Q: The target is the large ribosomal subunit protein uL23 from Euryarchaeota: MKVKMILKRPVASEKAVLEMEKNVVYFIVDKNARKDEIKDEFEEIYGVKVEKVNTILTFKGEKKAMVRLSDKYKAEDIATKLGIV

The starting binder is an antibody Fv: VH: DVQLQESGPSLVKPSQTLSLTCSVTGDSISNRSWSWIRKFPGNRLEYMGYVSSIGITGYNPSLKSRISITRDTSKNQYYLDLNSVTTEDTATYYCANYLLRYWGQGTLVTVSA VL: DIVLTQSPATLSVTPGNSVSLSCRASQSVGTYLHWYQQKSHESPRLLIKYASNRMSGIPSRFRGRGRGTRFRLSINSVETEDFGMYFCQQSKTPIFTFGGGTKLEIK

In silico complex, binder last:
Amino acid sequence: MKVKMILKRPVASEKAVLEMEKNVVYFIVDKNARKDEIKDEFEEIYGVKVEKVNTILTFKGEKKAMVRLSDKYKAEDIATKLGIV
Amino acid sequence: DVQLQESGPSLVKPSQTLSLTCSVTGDSISNRSWSWIRKFPGNRLEYMGYVSSIGITGYNPSLKSRISITRDTSKNQYYLDLNSVTTEDTATYYCANYLLRYWGQGTLVTVSA
Amino acid sequence: DIVLTQSPATLSVTPGNSVSLSCRASQSVGTYLHWYQQKSHESPRLLIKYASNRMSGIPSRFRGRGRGTRFRLSINSVETEDFGMYFCQQSKTPIFTFGGGTKLEIK
Repeated sequence: MKVKMILKRPVASEKAVLEMEKNVVYFIVDKNARKDEIKDEFEEIYGVKVEKVNTILTFKGEKKAMVRLSDKYKAEDIATKLGIV
Repeated sequence: DVQLQESGPSLVKPSQTLSLTCSVTGDSISNRSWSWIRKFPGNRLEYMGYVSSIGITGYNPSLKSRISITRDTSKNQYYLDLNSVTTEDTATYYCANYLLRYWGQGTLVTVSA
Repeated sequence: DIVLTQSPATLSVTPGNSVSLSCRASQSVGTYLHWYQQKSHESPRLLIKYASNRMSGIPSRFRGRGRGTRFRLSINSVETEDFGMYFCQQSKTPIFTFGGGTKLEIK
């Protein structure tokens, strides 16, 4: 079975970097993606536990996901692997 | 289409290491996290552990001193090593993705003198 | 450690009748509870994710419900292809755990 491509790219804005202190990673995701689908794909790719996903629609019409990890994992470690920091 | 296939010995002697390979086709393993699960006689399922795309591993505490899950991205394979097996490790072993949506066919491993 | 207790262990049913399978968790898993079917000599098949979300290709006669510690899988008008083992699985905490299973068999 082919896995759906929901996560598009990480966000490295000033706000996104500051939110890493709260253990949150920002991603642009498929605009039709549900929070549970975003959580699933994030956990599937990175092997971490996602505590919560929030989403907003940007004024450019993209969906931005704010993915908070459980305290066992650090957003910084994922961001480093992604080249954001 | 992503497919998973287990391979390895069907018979292992007590005290030896059980080593299994999961071969993945249809996608690269480097971008996903992968699991091993086993089913004992009597239909009890046990999650054994996983390895992630970024090197994180998680092992069932009941196995953590004996289990190792590794991967070789150049071969698109990942592996299970379970040390010091006993007859209680007789089970059907499955590879699967992290969230357990895609499963291999399973391979029966019997631990017997 | 989250223990999942499934009941009944065995459920005998005549095709055409409806059944309900129970899964209880030792502590809350929210909606992070999933249902699998496993027929003889096959790998487990994910039926329902997150308590109630039926996977693509799963017949509508399968319905899941529940939240927290109490979950049920309903099968309306059981068909002969439905006989086999059913497992619940939690993903609230690593390491994931499975229930002991319910065997659905022909009466």

Where do they meet?

A: Mainly at a target helix carrying Asp40, Glu43, Glu44, Ile45 and Tyr46, and the following loop with Gly47 and Lys49. Numbering is sequential along each chain; binder residues are marked heavy or light, and all others are the target's. Every structure and binding outcome here is computed, not measured.

Q: Is mutating light serine 91 to isoleucine predicted to benefit binding?

A: No, it is detrimental. Light Ser91, in CDR-L3, hydrogen-bonds to Lys49 through its backbone. The variant cannot be placed reliably, perhaps because a branched, greasy side chain suits this charged spot poorly.

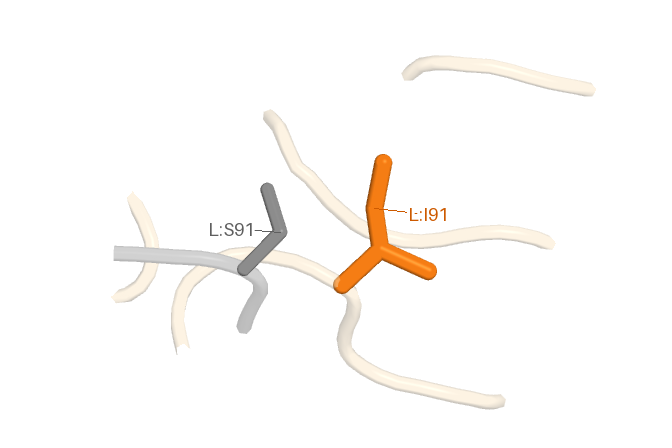
Light serine 91 to isoleucine, with no target residue near enough to draw; close-ups show old side chains gray, new ones orange and target residues blue. Only one of the repeated predictions is pictured each time, with dashes for its possible hydrogen bonds; a bond that most other predictions lack is treated as absent in the text.

Q: With heavy serine 53 to aspartate, is predicted binding stronger or weaker?

A: Weaker. This CDR-H2 serine rests against Ile45 and hydrogen-bonds to its backbone. Aspartate yields no dependable pose; it is larger and cannot donate a hydrogen bond, and either could matter.

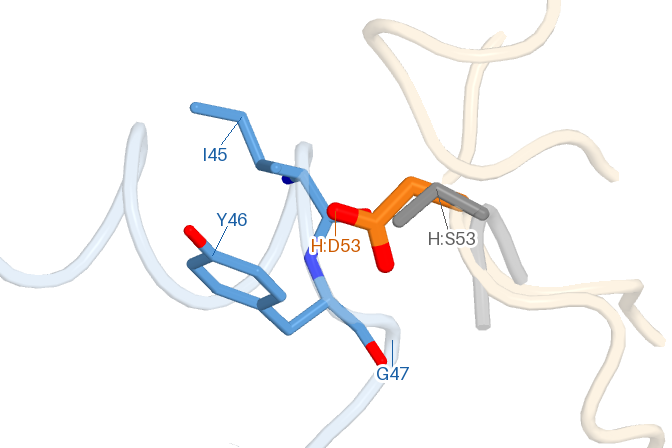
Heavy serine 53 to aspartate, laid onto the parent's pose, with Ile45, Tyr46 and Gly47.

Q: Does light tyrosine 32 to histidine leave less predicted affinity than the parent sequence has?

A: No, about the same. The CDR-L1 tyrosine lies against Lys39, whereas histidine only grazes Lys39 and Lys49, so that packing seems to contribute little. The parent stays.

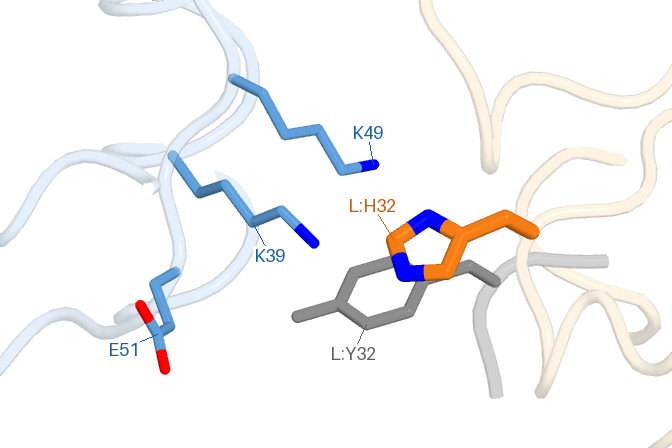
Light tyrosine 32 to histidine, with Lys39, Lys49 and Glu51.

Q: Does the heavy asparagine 97 to leucine variant hold the target more tightly?

A: In the model, yes, and it becomes the parent sequence. The CDR-H3 asparagine touches and hydrogen-bonds to Glu44. Leucine gives up the bond but packs against both Glu44 and Met1, while heavy Arg32 and heavy Arg101 gain salt bridges to Glu41 and Glu44, respectively. Nonpolar contact with methionine and the new charge pairs plausibly outweigh the loss.

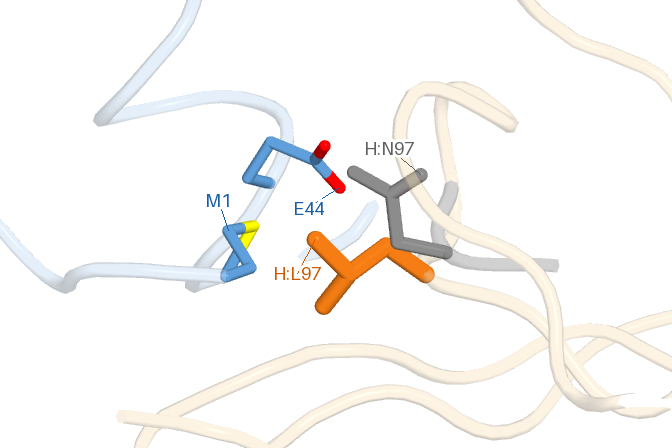
Heavy asparagine 97 to leucine, with Met1 and Glu44.

Q: Can heavy tyrosine 50 to aspartate be expected to help?

A: No, it hurts. The CDR-H2 tyrosine covers Gly47 and hydrogen-bonds to its backbone; aspartate, probably too short, makes no lasting contact. Neighbouring residues gain some packing, but the heavy Arg32 salt bridge and the light Ser91 bond to Lys49 disappear.

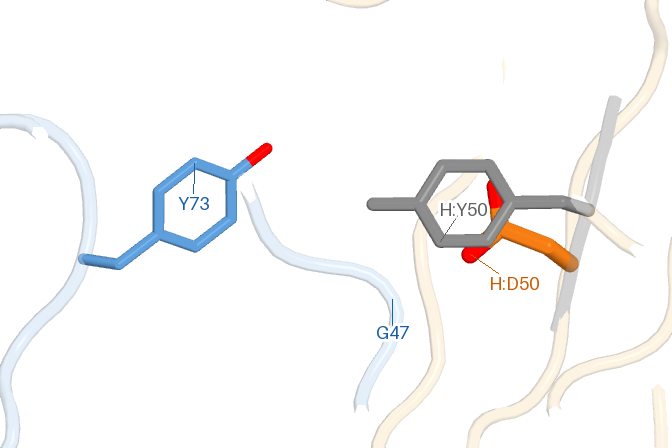
Heavy tyrosine 50 to aspartate, with Gly47 and Tyr73.

Q: Stronger or weaker for light serine 91 to aspartate?

A: Stronger, by prediction, so this mutation is carried forward. Where serine offers a backbone hydrogen bond, aspartate packs against Lys49 and forms a salt bridge with it. Heavy Tyr98 also reaches Val48 and light Pro94 reaches Lys72, though heavy Arg101 loses its bridge to Glu44. Complementing the lysine's charge likely explains why aspartate fares better than isoleucine.

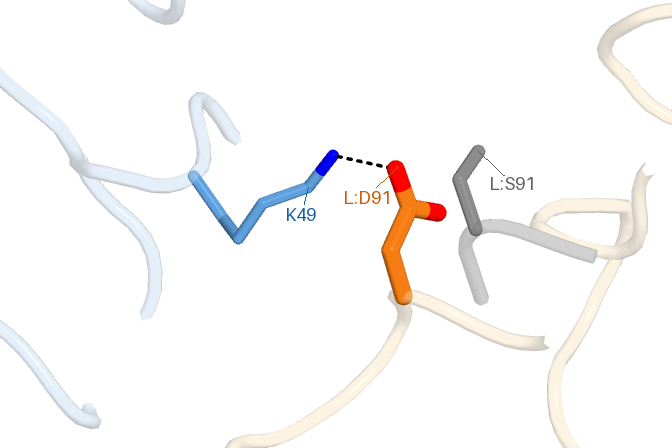
Light serine 91 to aspartate, with Lys49.

Q: Does the light threonine 93 to isoleucine variant retain less affinity?

A: No, its computed affinity is similar, and the parent stays. The CDR-L3 threonine touches Lys72; isoleucine loses that contact, as does neighbouring light Pro94. Packing at this edge appears dispensable.

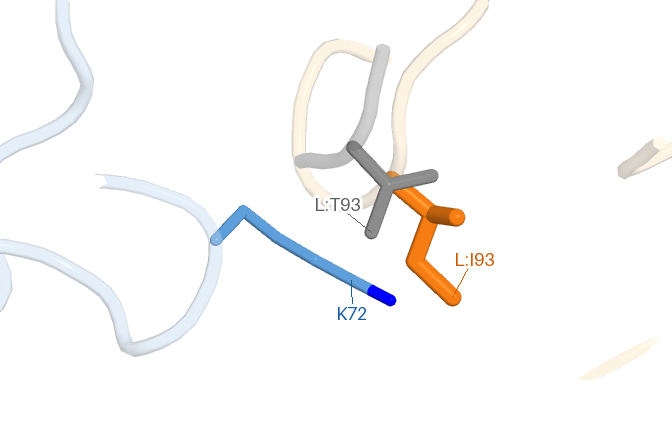
Light threonine 93 to isoleucine, with Lys72.

Q: Does light proline 94 to glutamate tighten the hold?

A: Seemingly not; the modelled grip loosens. Proline leans on Lys72, but glutamate forms no salt bridge there and merely brushes Tyr73. Heavy Tyr50 loses its bond to Gly47, and heavy Tyr98 its contact with Val48. Proline's rigidity may shape CDR-L3 in a way that supports the heavy chain.

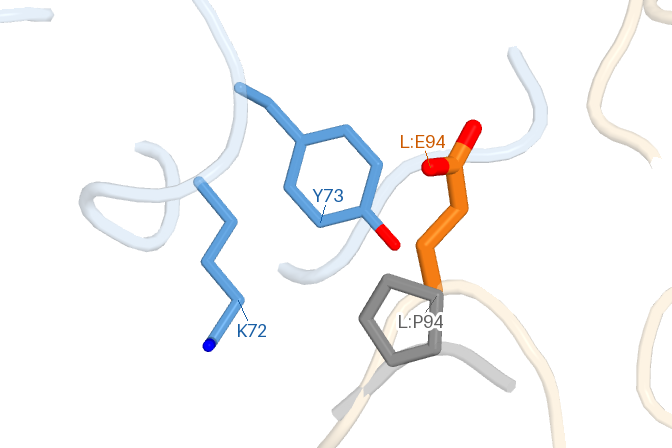
Light proline 94 to glutamate, with Lys72 and Tyr73.

Q: Can heavy isoleucine 54 to phenylalanine be regarded as beneficial?

A: Yes, it is predicted to be, and it joins the parent sequence. In CDR-H2, isoleucine sits against Tyr46, Ile78 and Lys81; phenylalanine trades Ile78 for Leu82. A broad ring probably covers this largely nonpolar patch better. Other contacts shift both ways: heavy Val2 meets Val3, for example, and light Tyr32 replaces light Tyr50 in hydrogen-bonding to Lys39.

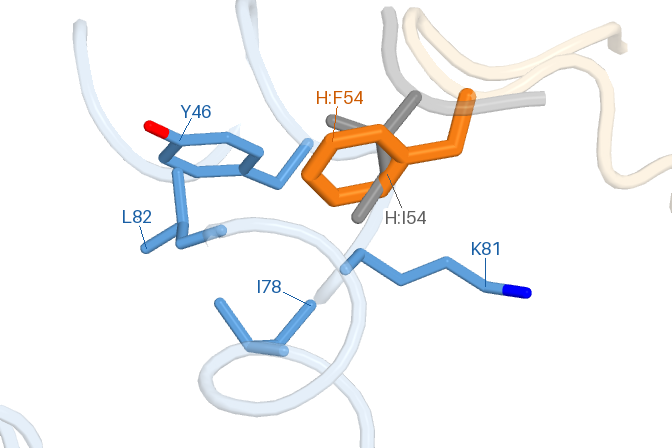
Heavy isoleucine 54 to phenylalanine, with Tyr46, Ile78, Lys81 and Leu82.

Q: Which word fits heavy leucine 97 to isoleucine, stronger or weaker?

A: Weaker, as computed. Both side chains touch Met1 and Glu44, so their own contacts do not explain it. Heavy Val2 does lose Val3, hinting that branching nearer the backbone disturbs the fit around the target's N-terminus.

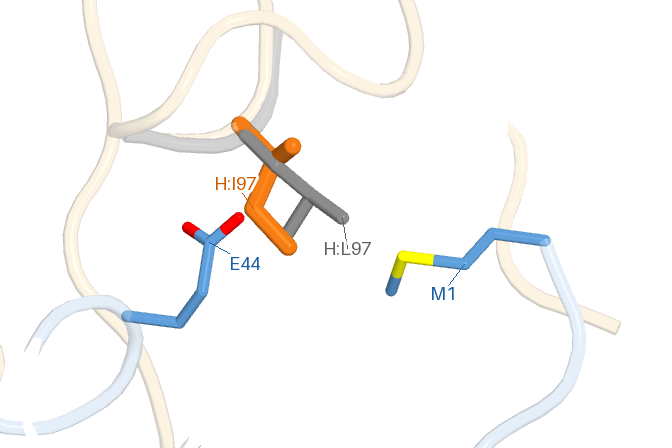
Heavy leucine 97 to isoleucine, with Met1 and Glu44.

Q: Is affinity expected to fall with heavy tyrosine 102 to phenylalanine?

A: No, it stays about level, and the parent is kept. Either ring at this CDR-H3 position rests on Met1, suggesting the hydroxyl is unnecessary.

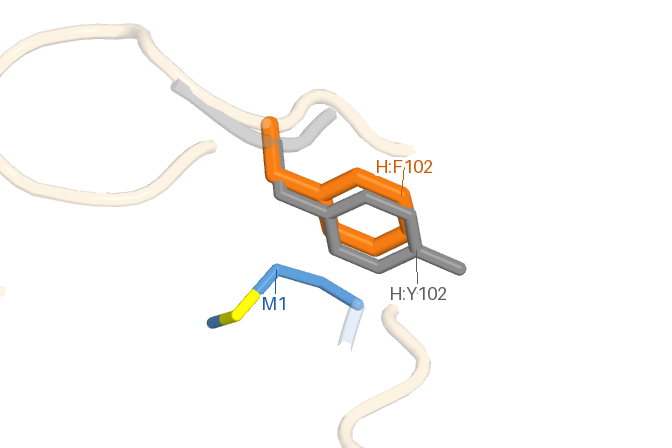
Heavy tyrosine 102 to phenylalanine, with Met1.

Q: Does the heavy serine 53 to isoleucine variant hold on more tightly?

A: No, its predicted grip is far looser. Isoleucine touches Ile45 and Tyr46 but forfeits serine's hydrogen bond to the Ile45 backbone. Heavy Ser33 also loses a bond to the Glu44 backbone, heavy Phe54 leaves Leu82, and heavy Ile56 leaves Lys81. Together with the aspartate variant, this suggests the position needs a small hydrogen-bond donor.

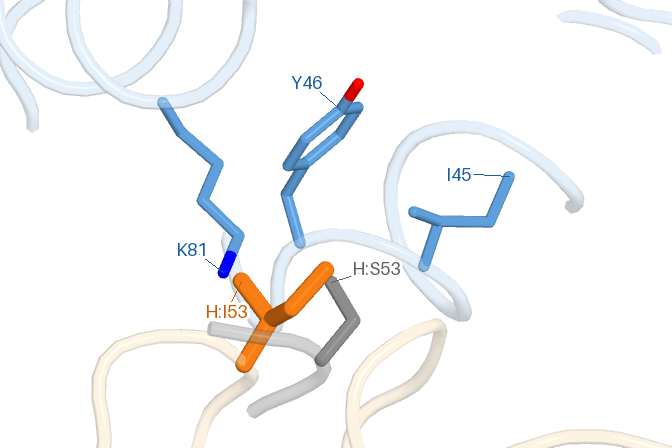
Heavy serine 53 to isoleucine, with Ile45, Tyr46 and Lys81.

Q: Is heavy leucine 99 to isoleucine beneficial in the model?

A: No, it is severely detrimental. This CDR-H3 leucine nestles against Glu43 and Glu44, with its backbone hydrogen-bonded to Glu44. The variant has no trustworthy pose. Since the two residues are isomers, shape is the likely cause: isoleucine's branch may crowd the bonded backbone.

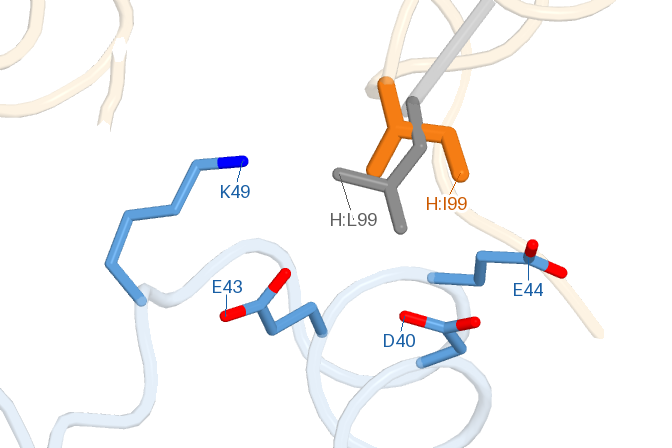
Heavy leucine 99 to isoleucine, with Asp40, Glu43, Glu44 and Lys49.

Q: For heavy arginine 32 to proline, is binding stronger or weaker?

A: Much weaker, by prediction. The CDR-H1 arginine now only skims Val3, Lys4, Glu41, Glu44 and Ile45. With proline the antibody docks differently, bringing this position against Lys81 and Leu82. Proline removes a positive charge and constrains the backbone beside heavy Ser33, which bonds to the helix; either change might upset the pose.

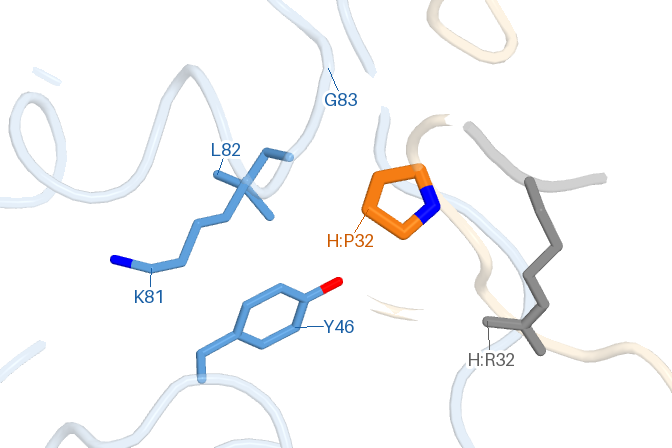
Heavy arginine 32 to proline, the old binder laid onto the new pose, with Tyr46, Lys81, Leu82 and Gly83.

Q: Does the light tyrosine 32 to aspartate variant retain less affinity than the parent sequence?

A: No, it is predicted to hold more, and it becomes the parent. By now tyrosine packs against Lys39 and hydrogen-bonds to it and to the Val50 backbone. Aspartate scarcely reaches Lys39, and heavy Ile56 loses Lys81, so contacts do not explain the gain. Longer-range attraction to nearby lysines is possible, and would fit histidine making no difference earlier.

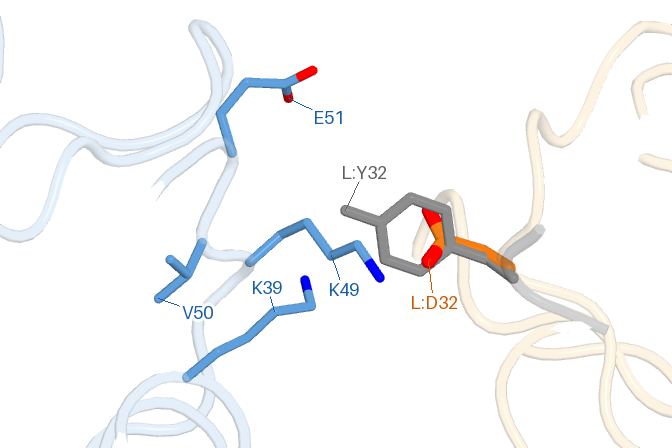
Light tyrosine 32 to aspartate, with Lys39, Lys49, Val50 and Glu51.

Q: Does light threonine 31 to serine give a tighter hold?

A: Seemingly not; the modelled grip stays similar, and the parent stands. Neither residue at this CDR-L1 position keeps in contact with the target.

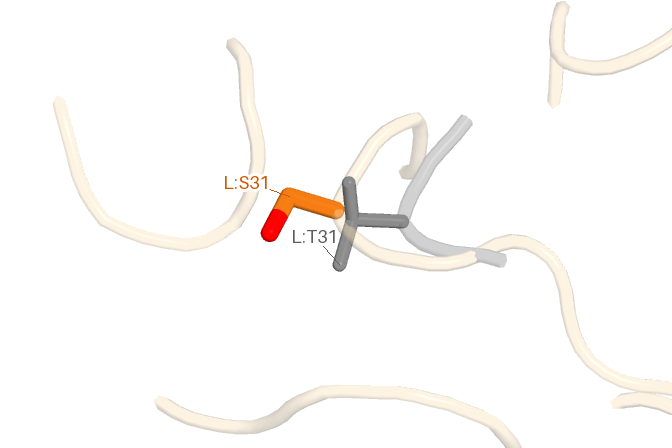
Light threonine 31 to serine, with no target residue near enough to draw.

Q: Which design comes out best overall?

A: The one combining heavy asparagine 97 to leucine, heavy isoleucine 54 to phenylalanine, light serine 91 to aspartate and light tyrosine 32 to aspartate. It is predicted to bind far better than the start, with a confidently modelled interface: VH: DVQLQESGPSLVKPSQTLSLTCSVTGDSISNRSWSWIRKFPGNRLEYMGYVSSFGITGYNPSLKSRISITRDTSKNQYYLDLNSVTTEDTATYYCALYLLRYWGQGTLVTVSA VL: DIVLTQSPATLSVTPGNSVSLSCRASQSVGTDLHWYQQKSHESPRLLIKYASNRMSGIPSRFRGRGRGTRFRLSINSVETEDFGMYFCQQDKTPIFTFGGGTKLEIK

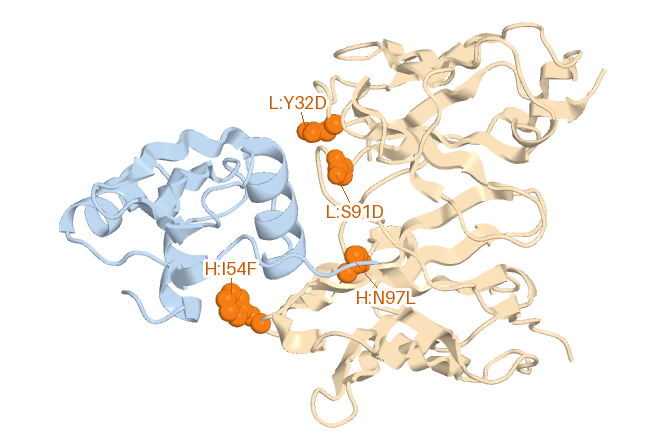
The whole final complex, target pale blue and binder pale orange, with side chains that differ from the start as orange spheres.

Q: So what does this target want from a binder?

A: The predictions favor a close fit to the stretch from Glu43 to Gly47. Small serines at heavy 33 and 53 hydrogen-bond to its backbone, tyrosines at heavy 50 and 98 cover Gly47, and heavy Leu99 lies against the glutamates. On either side they favor nonpolar packing: phenylalanine at heavy 54 for Tyr46, Lys81 and Leu82, and leucine at heavy 97 for Met1, which also accepts either ring tried at heavy 102.

Charge preferences are local. Heavy Arg101 and light Lys49 pair with Asp40, while aspartates are favored at light 91, which bridges to the target's Lys49 despite nearby Glu43, and at light 32. Light 31 and 93 tolerate the changes tried.

The predictions argue against enlarging heavy Ser53, placing isoleucine at heavy 97, heavy 99 or light 91, putting aspartate at heavy 50, introducing proline at heavy 32, or exchanging light Pro94 for glutamate.